Q: The target is the plasmid stabilization system protein: MYAIVVHRRAARYLRKLPQDQQVKIKHVLAQMKNGPLGLSGIKSMVGDWAGYRRIRVGNVRIIFWIDELKNVVYVDHIGPRGDVYKDKT

The starting binder is this nanobody: EVQLVESGGGLVQAGGSLRLSCAASGFTVDDYRMGWYRQAPGKQRVVVASIFLYNYKNYPDSVKGRFTISRDNAKNTVYLQMNSLKPEDTAVYYCAKGTFGDDGSEKHWGQGTQVTVSS

Folding the sequences together gives this model.
Amino acid sequence: MYAIVVHRRAARYLRKLPQDQQVKIKHVLAQMKNGPLGLSGIKSMVGDWAGYRRIRVGNVRIIFWIDELKNVVYVDHIGPRGDVYKDKT
Amino acid sequence: EVQLVESGGGLVQAGGSLRLSCAASGFTVDDYRMGWYRQAPGKQRVVVASIFLYNYKNYPDSVKGRFTISRDNAKNTVYLQMNSLKPEDTAVYYCAKGTFGDDGSEKHWGQGTQVTVSS
Repeated sequence: MYAIVVHRRAARYLRKLPQDQQVKIKHVLAQMKNGPLGLSGIKSMVGDWAGYRRIRVGNVRIIFWIDELKNVVYVDHIGPRGDVYKDKT
Repeated sequence: EVQLVESGGGLVQAGGSLRLSCAASGFTVDDYRMGWYRQAPGKQRVVVASIFLYNYKNYPDSVKGRFTISRDNAKNTVYLQMNSLKPEDTAVYYCAKGTFGDDGSEKHWGQGTQVTVSS
């Protein structure tokens, strides 16, 4: 079973979201405790972010990495998907 | 205002070492991915070291084992220790604060510091 460590900036963003979105994201984080790579929709990040993974939950993106030696998932970022605003202008 | 000031560059013989420093202001270096990049004349700026939250570090194969990124949170400063330098390491080196985006992540850059490695 994995420990989930959420960075304070990510936790702050999560707290600002509507409650129904908070519940969805918290459910995804709870599922990571049973093995984060068992979730569907995980993508490996490349380039500057190599070593990190991302998963999208609605219009929100969770960026994390896994310490397999300690069985810890570090959630570094929870935030909006980057392209959403471009489509509205 | 975010500011990044690189220092420690210079001329060094092949096989030598340099330590670059990046003094940051306007944010806490422990809260963000920080990176070192380099740009040789006529080439794209490429990443050579990254340090993430909880000190997770990543390097391309071309510098792995020779370069080490670190940070000193008390001084709000990021370092790049460069060992076993080669002429192909000659470039302007930039410190960057990472910001999460899709594939076009926004970055804040310093002015750069020149590293020249003579054969």

A: All structures and binding outcomes here come from computation, with none measured experimentally.

Q: What verdict would you give the binder replacement T99V for binding the target?

A: Neutral; predicted binding is flat. Thr99, in the binder's CDR3, only grazes target Trp49, and valine makes no lasting contact, so little seems to be at stake. The starting design remains the running best.

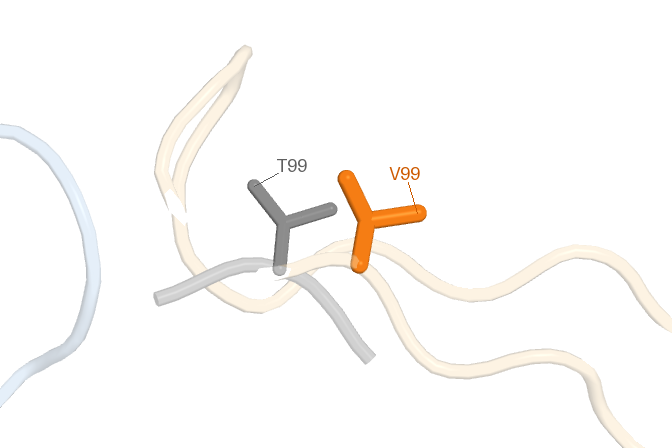
T99V, with the old side chain gray and the new one orange; target residues, otherwise blue, are too distant to be drawn. Throughout, dashed lines are the polar contacts of just the one model drawn; only those that persist from model to model count as bonds in the text.

Q: Is Y54V something I'd regret ordering?

A: Probably; predicted binding gets worse. Tyr54 in CDR2 lies against target Val5, His7 and Tyr74, whereas the valine variant has no reliable placement on the target. A small branched side chain probably cannot cover what the ring covers. Tyrosine stays.

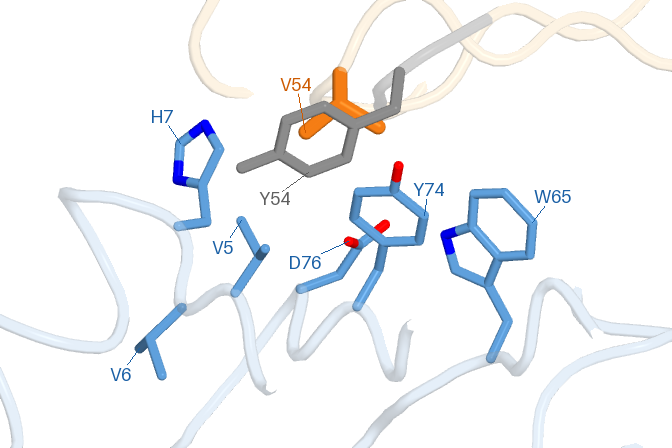
Y54V beside target Val5, His7 and Tyr74.

Q: Would the binder bind better or worse after R33M?

A: Neither; it is expected to be similar. Arginine and methionine at this CDR1 position both rest on target Trp49, as long side chains can, and binder Phe100 adds a contact with target Tyr52. The replacement is not kept.

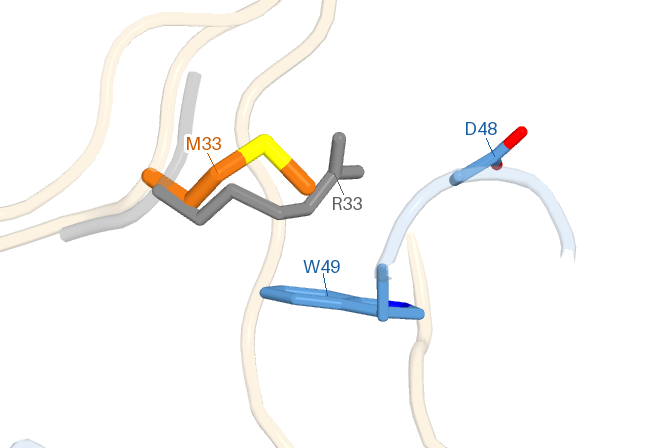
R33M beside target Asp48 and Trp49.

Q: Claim: the L53P variant and the running best bind about equally. True or false?

A: True, as modelled. Leu53 in CDR2 touches target His7 and Asp76, and proline retains only His7. Binder Arg33 gains packing and a hydrogen bond to the backbone of target Asp48, which may compensate. Leucine stays.

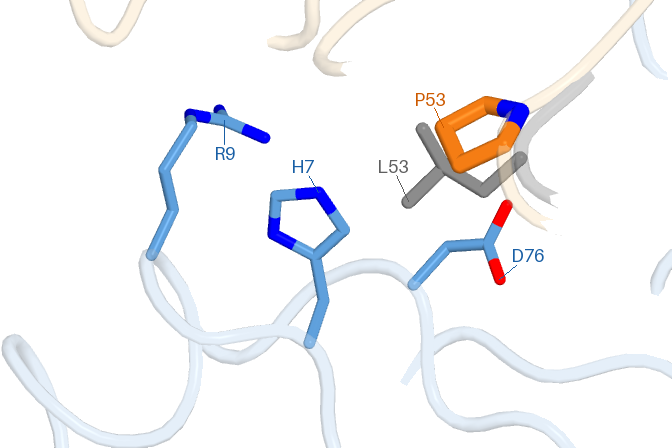
L53P with target His7, Arg9 and Asp76.

Q: Would F52K+Y54F strengthen the binder's grip?

A: No, predicted binding stays roughly where it is. In CDR2, Lys52 keeps phenylalanine's contact with target Tyr52 but loses Trp49, while Phe54 adds target Asp76 to tyrosine's partners. The binder shifts, and its Phe100 leaves target Ile63. Gains and losses may cancel, and the pair is set aside.

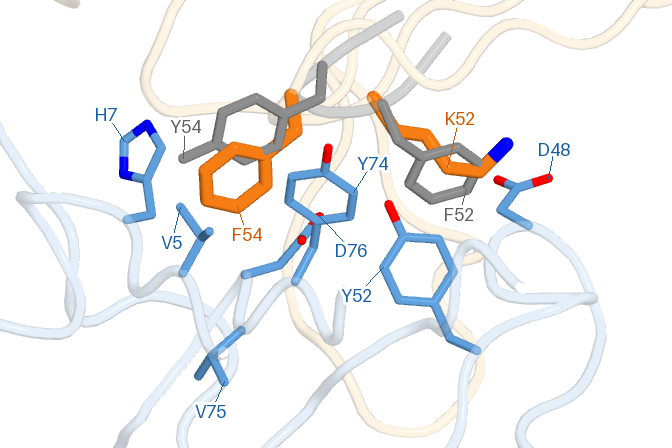
F52K+Y54F with target His7, Tyr52, Tyr74 and Asp76.

Q: What is your verdict on D102E?

A: Neutral; computed binding holds level. Asp102 in CDR3 sits against target Gly82, while the longer glutamate comes near the like-charged target Asp83. Any repulsion appears to cost little, and the running best is unchanged.

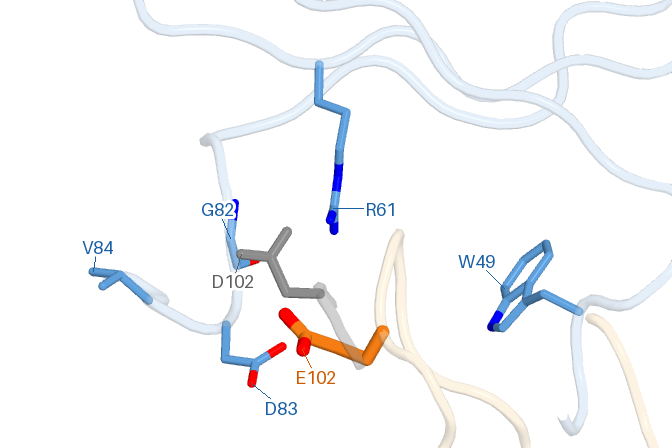
D102E near target Gly82 and Asp83, with the old binder laid onto the new pose.

Q: Would I regret ordering S105D?

A: No, it improves predicted binding and becomes the running best. Ser105 in CDR3 hydrogen-bonds to target Trp49; aspartate gives that up and just brushes target Lys86. Charge attraction may help, but these contacts do not really explain the gain.

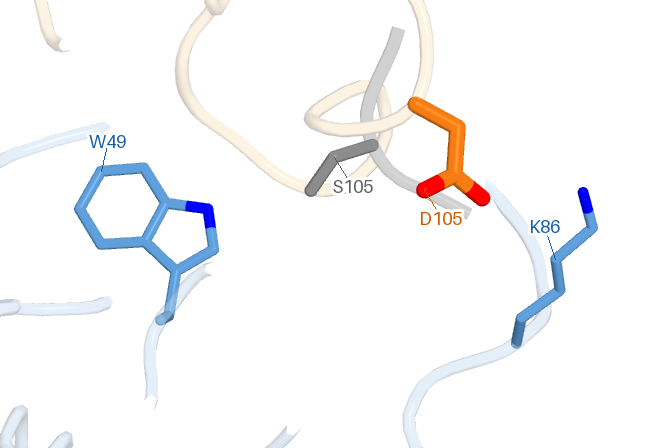
S105D with target Trp49 and Lys86.

Q: With S105D carried forward, is binding better or worse after F52K?

A: Far worse, by prediction. Binder Phe52 nestles against target Trp49 and Tyr52, and with lysine no dependable bound arrangement emerges. A flexible, charged chain seems a poor substitute for a ring among these aromatics. Phenylalanine stays.

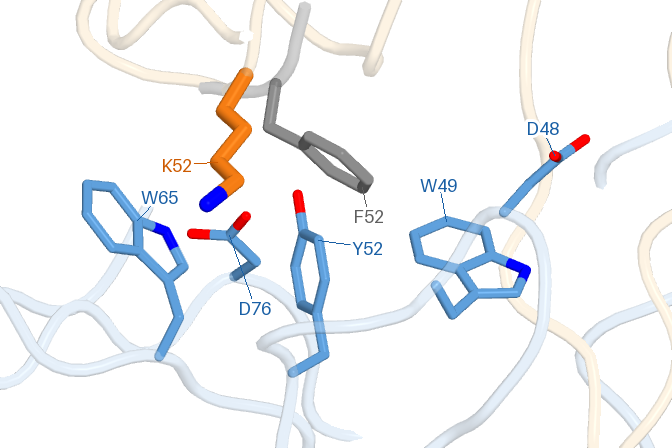
F52K among target Trp49, Tyr52 and Trp65.

Q: Claim: adding T99V now leaves binding about equal. True or false?

A: False; the variant is predicted to bind worse and is dropped. Binder Thr99 has no persistent target contact here, and valine only skims target Trp49. The contacts leave unexplained why losing the hydroxyl matters in this round.

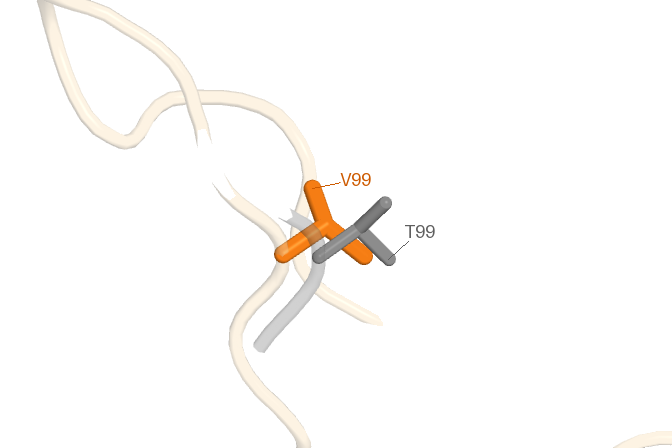
T99V, with no target residue near enough to be drawn.

Q: Would G98L tighten the grip?

A: No, it weakens the modelled grip. Gly98 in CDR3 has no stable target partner; leucine reaches target Trp49, and the binder moves. Binder Arg33 and Phe52 lose Trp49, and binder Tyr56 loses target Tyr52, although other contacts form with target Tyr52 and Trp65. The added bulk seems to displace its neighbours, so glycine stays.

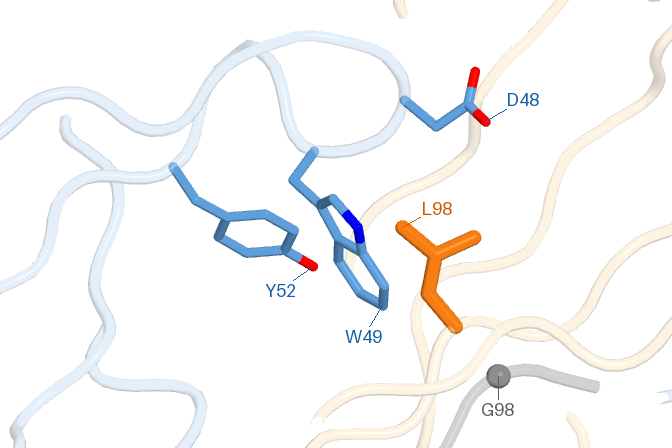
G98L beside target Asp48, Trp49 and Tyr52.

Q: How would you judge F52K+Y54F on top of S105D?

A: Unfavourable; predicted binding goes down, and the pair is dropped. The binder shifts, its Lys52 again misses target Trp49, and its Phe54 adds target Val6 and Asp76. The decline is smaller than with F52K alone, suggesting that Phe54 cushions it.

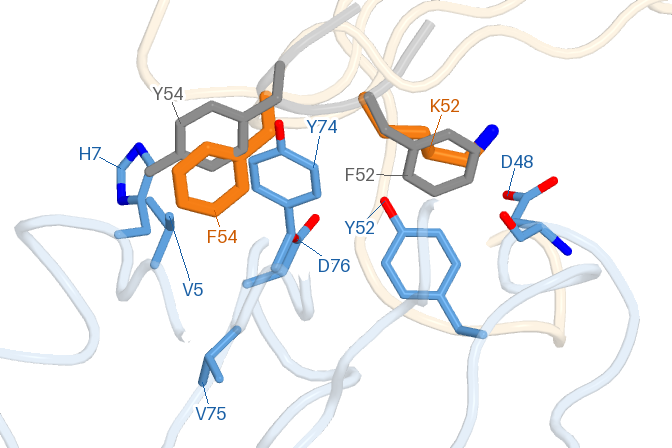
F52K+Y54F with target Val5, Tyr52, Tyr74 and Asp76.

Q: Is R33M an order I'd regret on this background?

A: Probably; computed binding gets worse. Methionine still meets target Trp49, but binder Tyr56 loses target Tyr52. New contacts also appear, including a hydrogen bond from binder Tyr54 to the backbone of target His7, so the cause is unclear. Arginine stays.

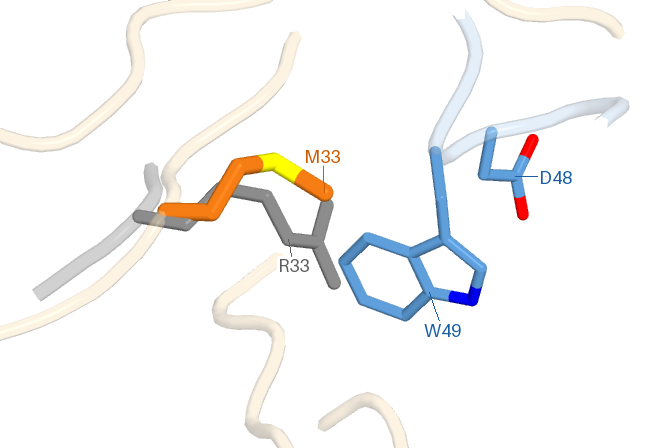
R33M next to target Asp48 and Trp49.

Q: Better or worse after Y54G?

A: Much worse, the prediction says. Glycine removes the binder ring that covers target Val5, His7 and Tyr74, and the complex cannot be modelled with confidence. As with valine, this suggests that the patch needs a broad side chain. The running best stands.

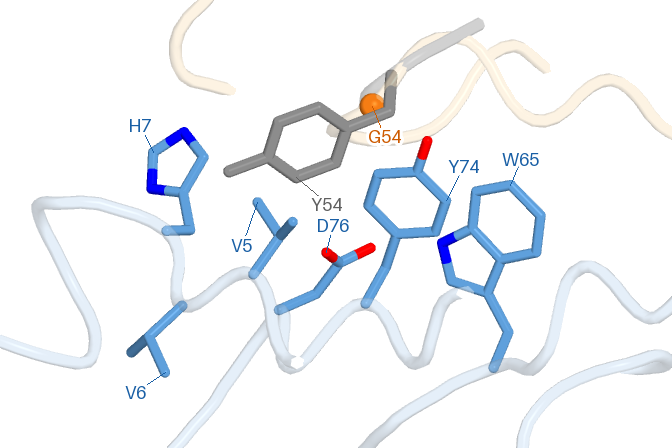
Y54G beside target Val5, His7 and Tyr74.

Q: Claim: the Y54F+Y56G variant and the running best bind about equally. True or false?

A: False; it is predicted to bind far better and becomes the running best. Binder Phe54 holds target Val5, His7 and Tyr74 without tyrosine's hydroxyl. Tyr56, also in CDR2, lies against target Gly51, Tyr52 and Trp65, whereas glycine scarcely reaches Trp65.

Binder Phe52 exchanges target Trp49 for Gly51, and binder Arg33 gains target Tyr52 and a hydrogen bond to the backbone of target Asp48. Removing a bulky ring may let its neighbours settle, but the replacements arrive together, so neither can take the credit alone.

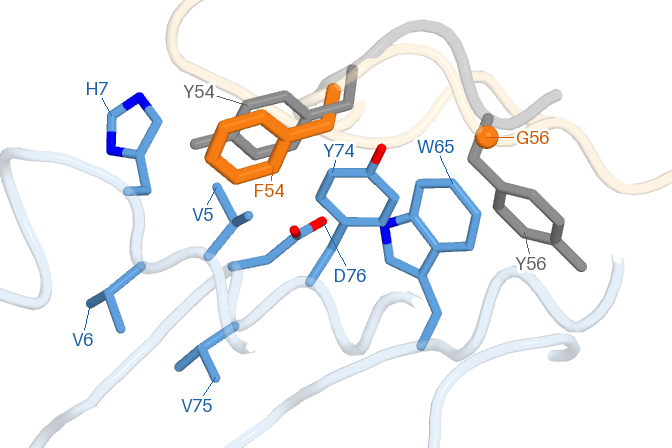
Y54F+Y56G with target Val5, His7, Trp65 and Tyr74.

Q: Would L53F strengthen the hold from there?

A: No, it greatly weakens the predicted hold. Binder Leu53 fits against target His7 and Asp76, with backbone hydrogen bonds to target Trp65 and Asp76. Phenylalanine touches more of the target, but the binder shifts, the Asp76 hydrogen bond disappears, and binder Phe54 loses target His7. The ring is probably too large to seat well, and leucine stays.

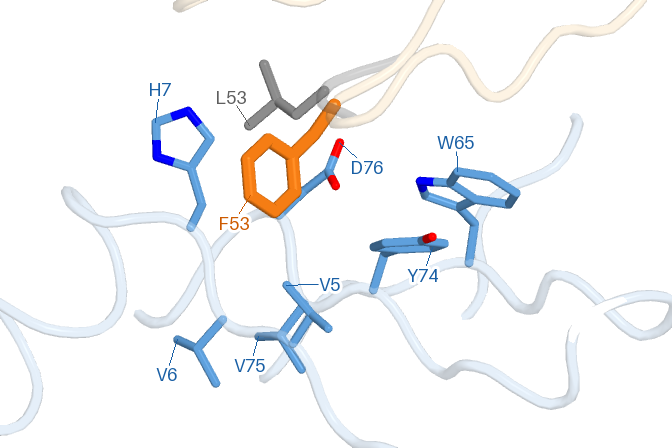
L53F among target His7, Trp65, Tyr74 and Asp76.

Q: What verdict does F52K get on this running best?

A: Strongly unfavourable; predicted binding falls sharply. Lysine touches target Gly51, Tyr52 and Trp65 just as phenylalanine does. Binder Tyr32 loses target Arg9, while binder Phe54 gains target Asp76. Burying a charge in this aromatic patch may be the cost, and the replacement is dropped.

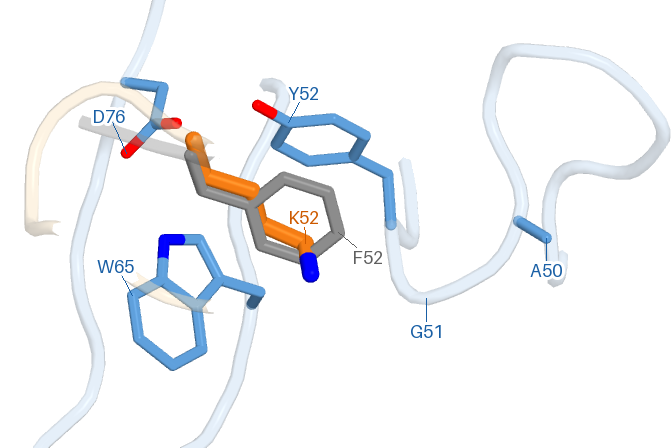
F52K with target Gly51, Tyr52 and Trp65.

Q: Would I regret K107I?

A: No, it improves predicted binding and is kept. Lys107 in CDR3 forms a salt bridge with target Asp48 in the starting design but has no steady partner in the running best. Isoleucine settles against target Asp48 and Trp49, plausibly because a compact nonpolar chain suits the tryptophan ring.

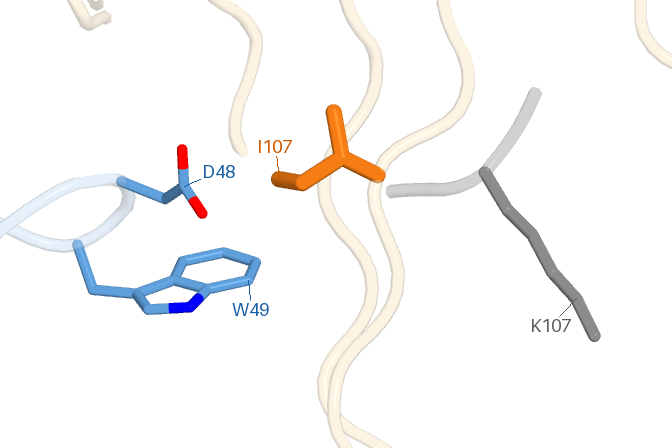
K107I beside target Asp48 and Trp49.

Q: Which design is best overall?

A: The one carrying Y54F+Y56G+S105D+K107I, predicted to bind far better than the start, with a confidently modelled interface. Its sequence is: EVQLVESGGGLVQAGGSLRLSCAASGFTVDDYRMGWYRQAPGKQRVVVASIFLFNGKNYPDSVKGRFTISRDNAKNTVYLQMNSLKPEDTAVYYCAKGTFGDDGDEIHWGQGTQVTVSS

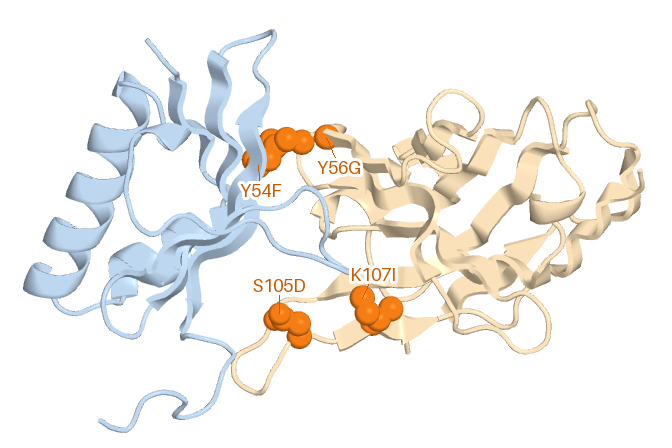
The whole final complex, target pale blue and binder pale orange, with side chains that differ from the start as orange spheres.

Q: What does this target want from a binder?

A: The predictions favour a nonpolar CDR2 with side chains of fitting size. That means Phe52 against target Gly51, Tyr52 and Trp65, Leu53 against target His7 and Asp76, and an aromatic ring at 54 over target Val5, His7 and Tyr74, best as phenylalanine paired with Gly56.

They also favour surrounding target Trp49 with binder Arg33, Phe100, Asp105 and Ile107. Polar links complete the interface: binder Arg33 and Tyr37 hydrogen-bond to target Asp48, binder Asp31 makes a backbone hydrogen bond with target Arg9, and in the final model binder Asp105 forms a salt bridge with target Arg61.

In the binder, they argue against lysine at 52, phenylalanine at 53, small residues at 54 and leucine at 98. R33M and T99V are also best avoided, since both look harmless on the starting design but lower predicted binding once Asp105 is present.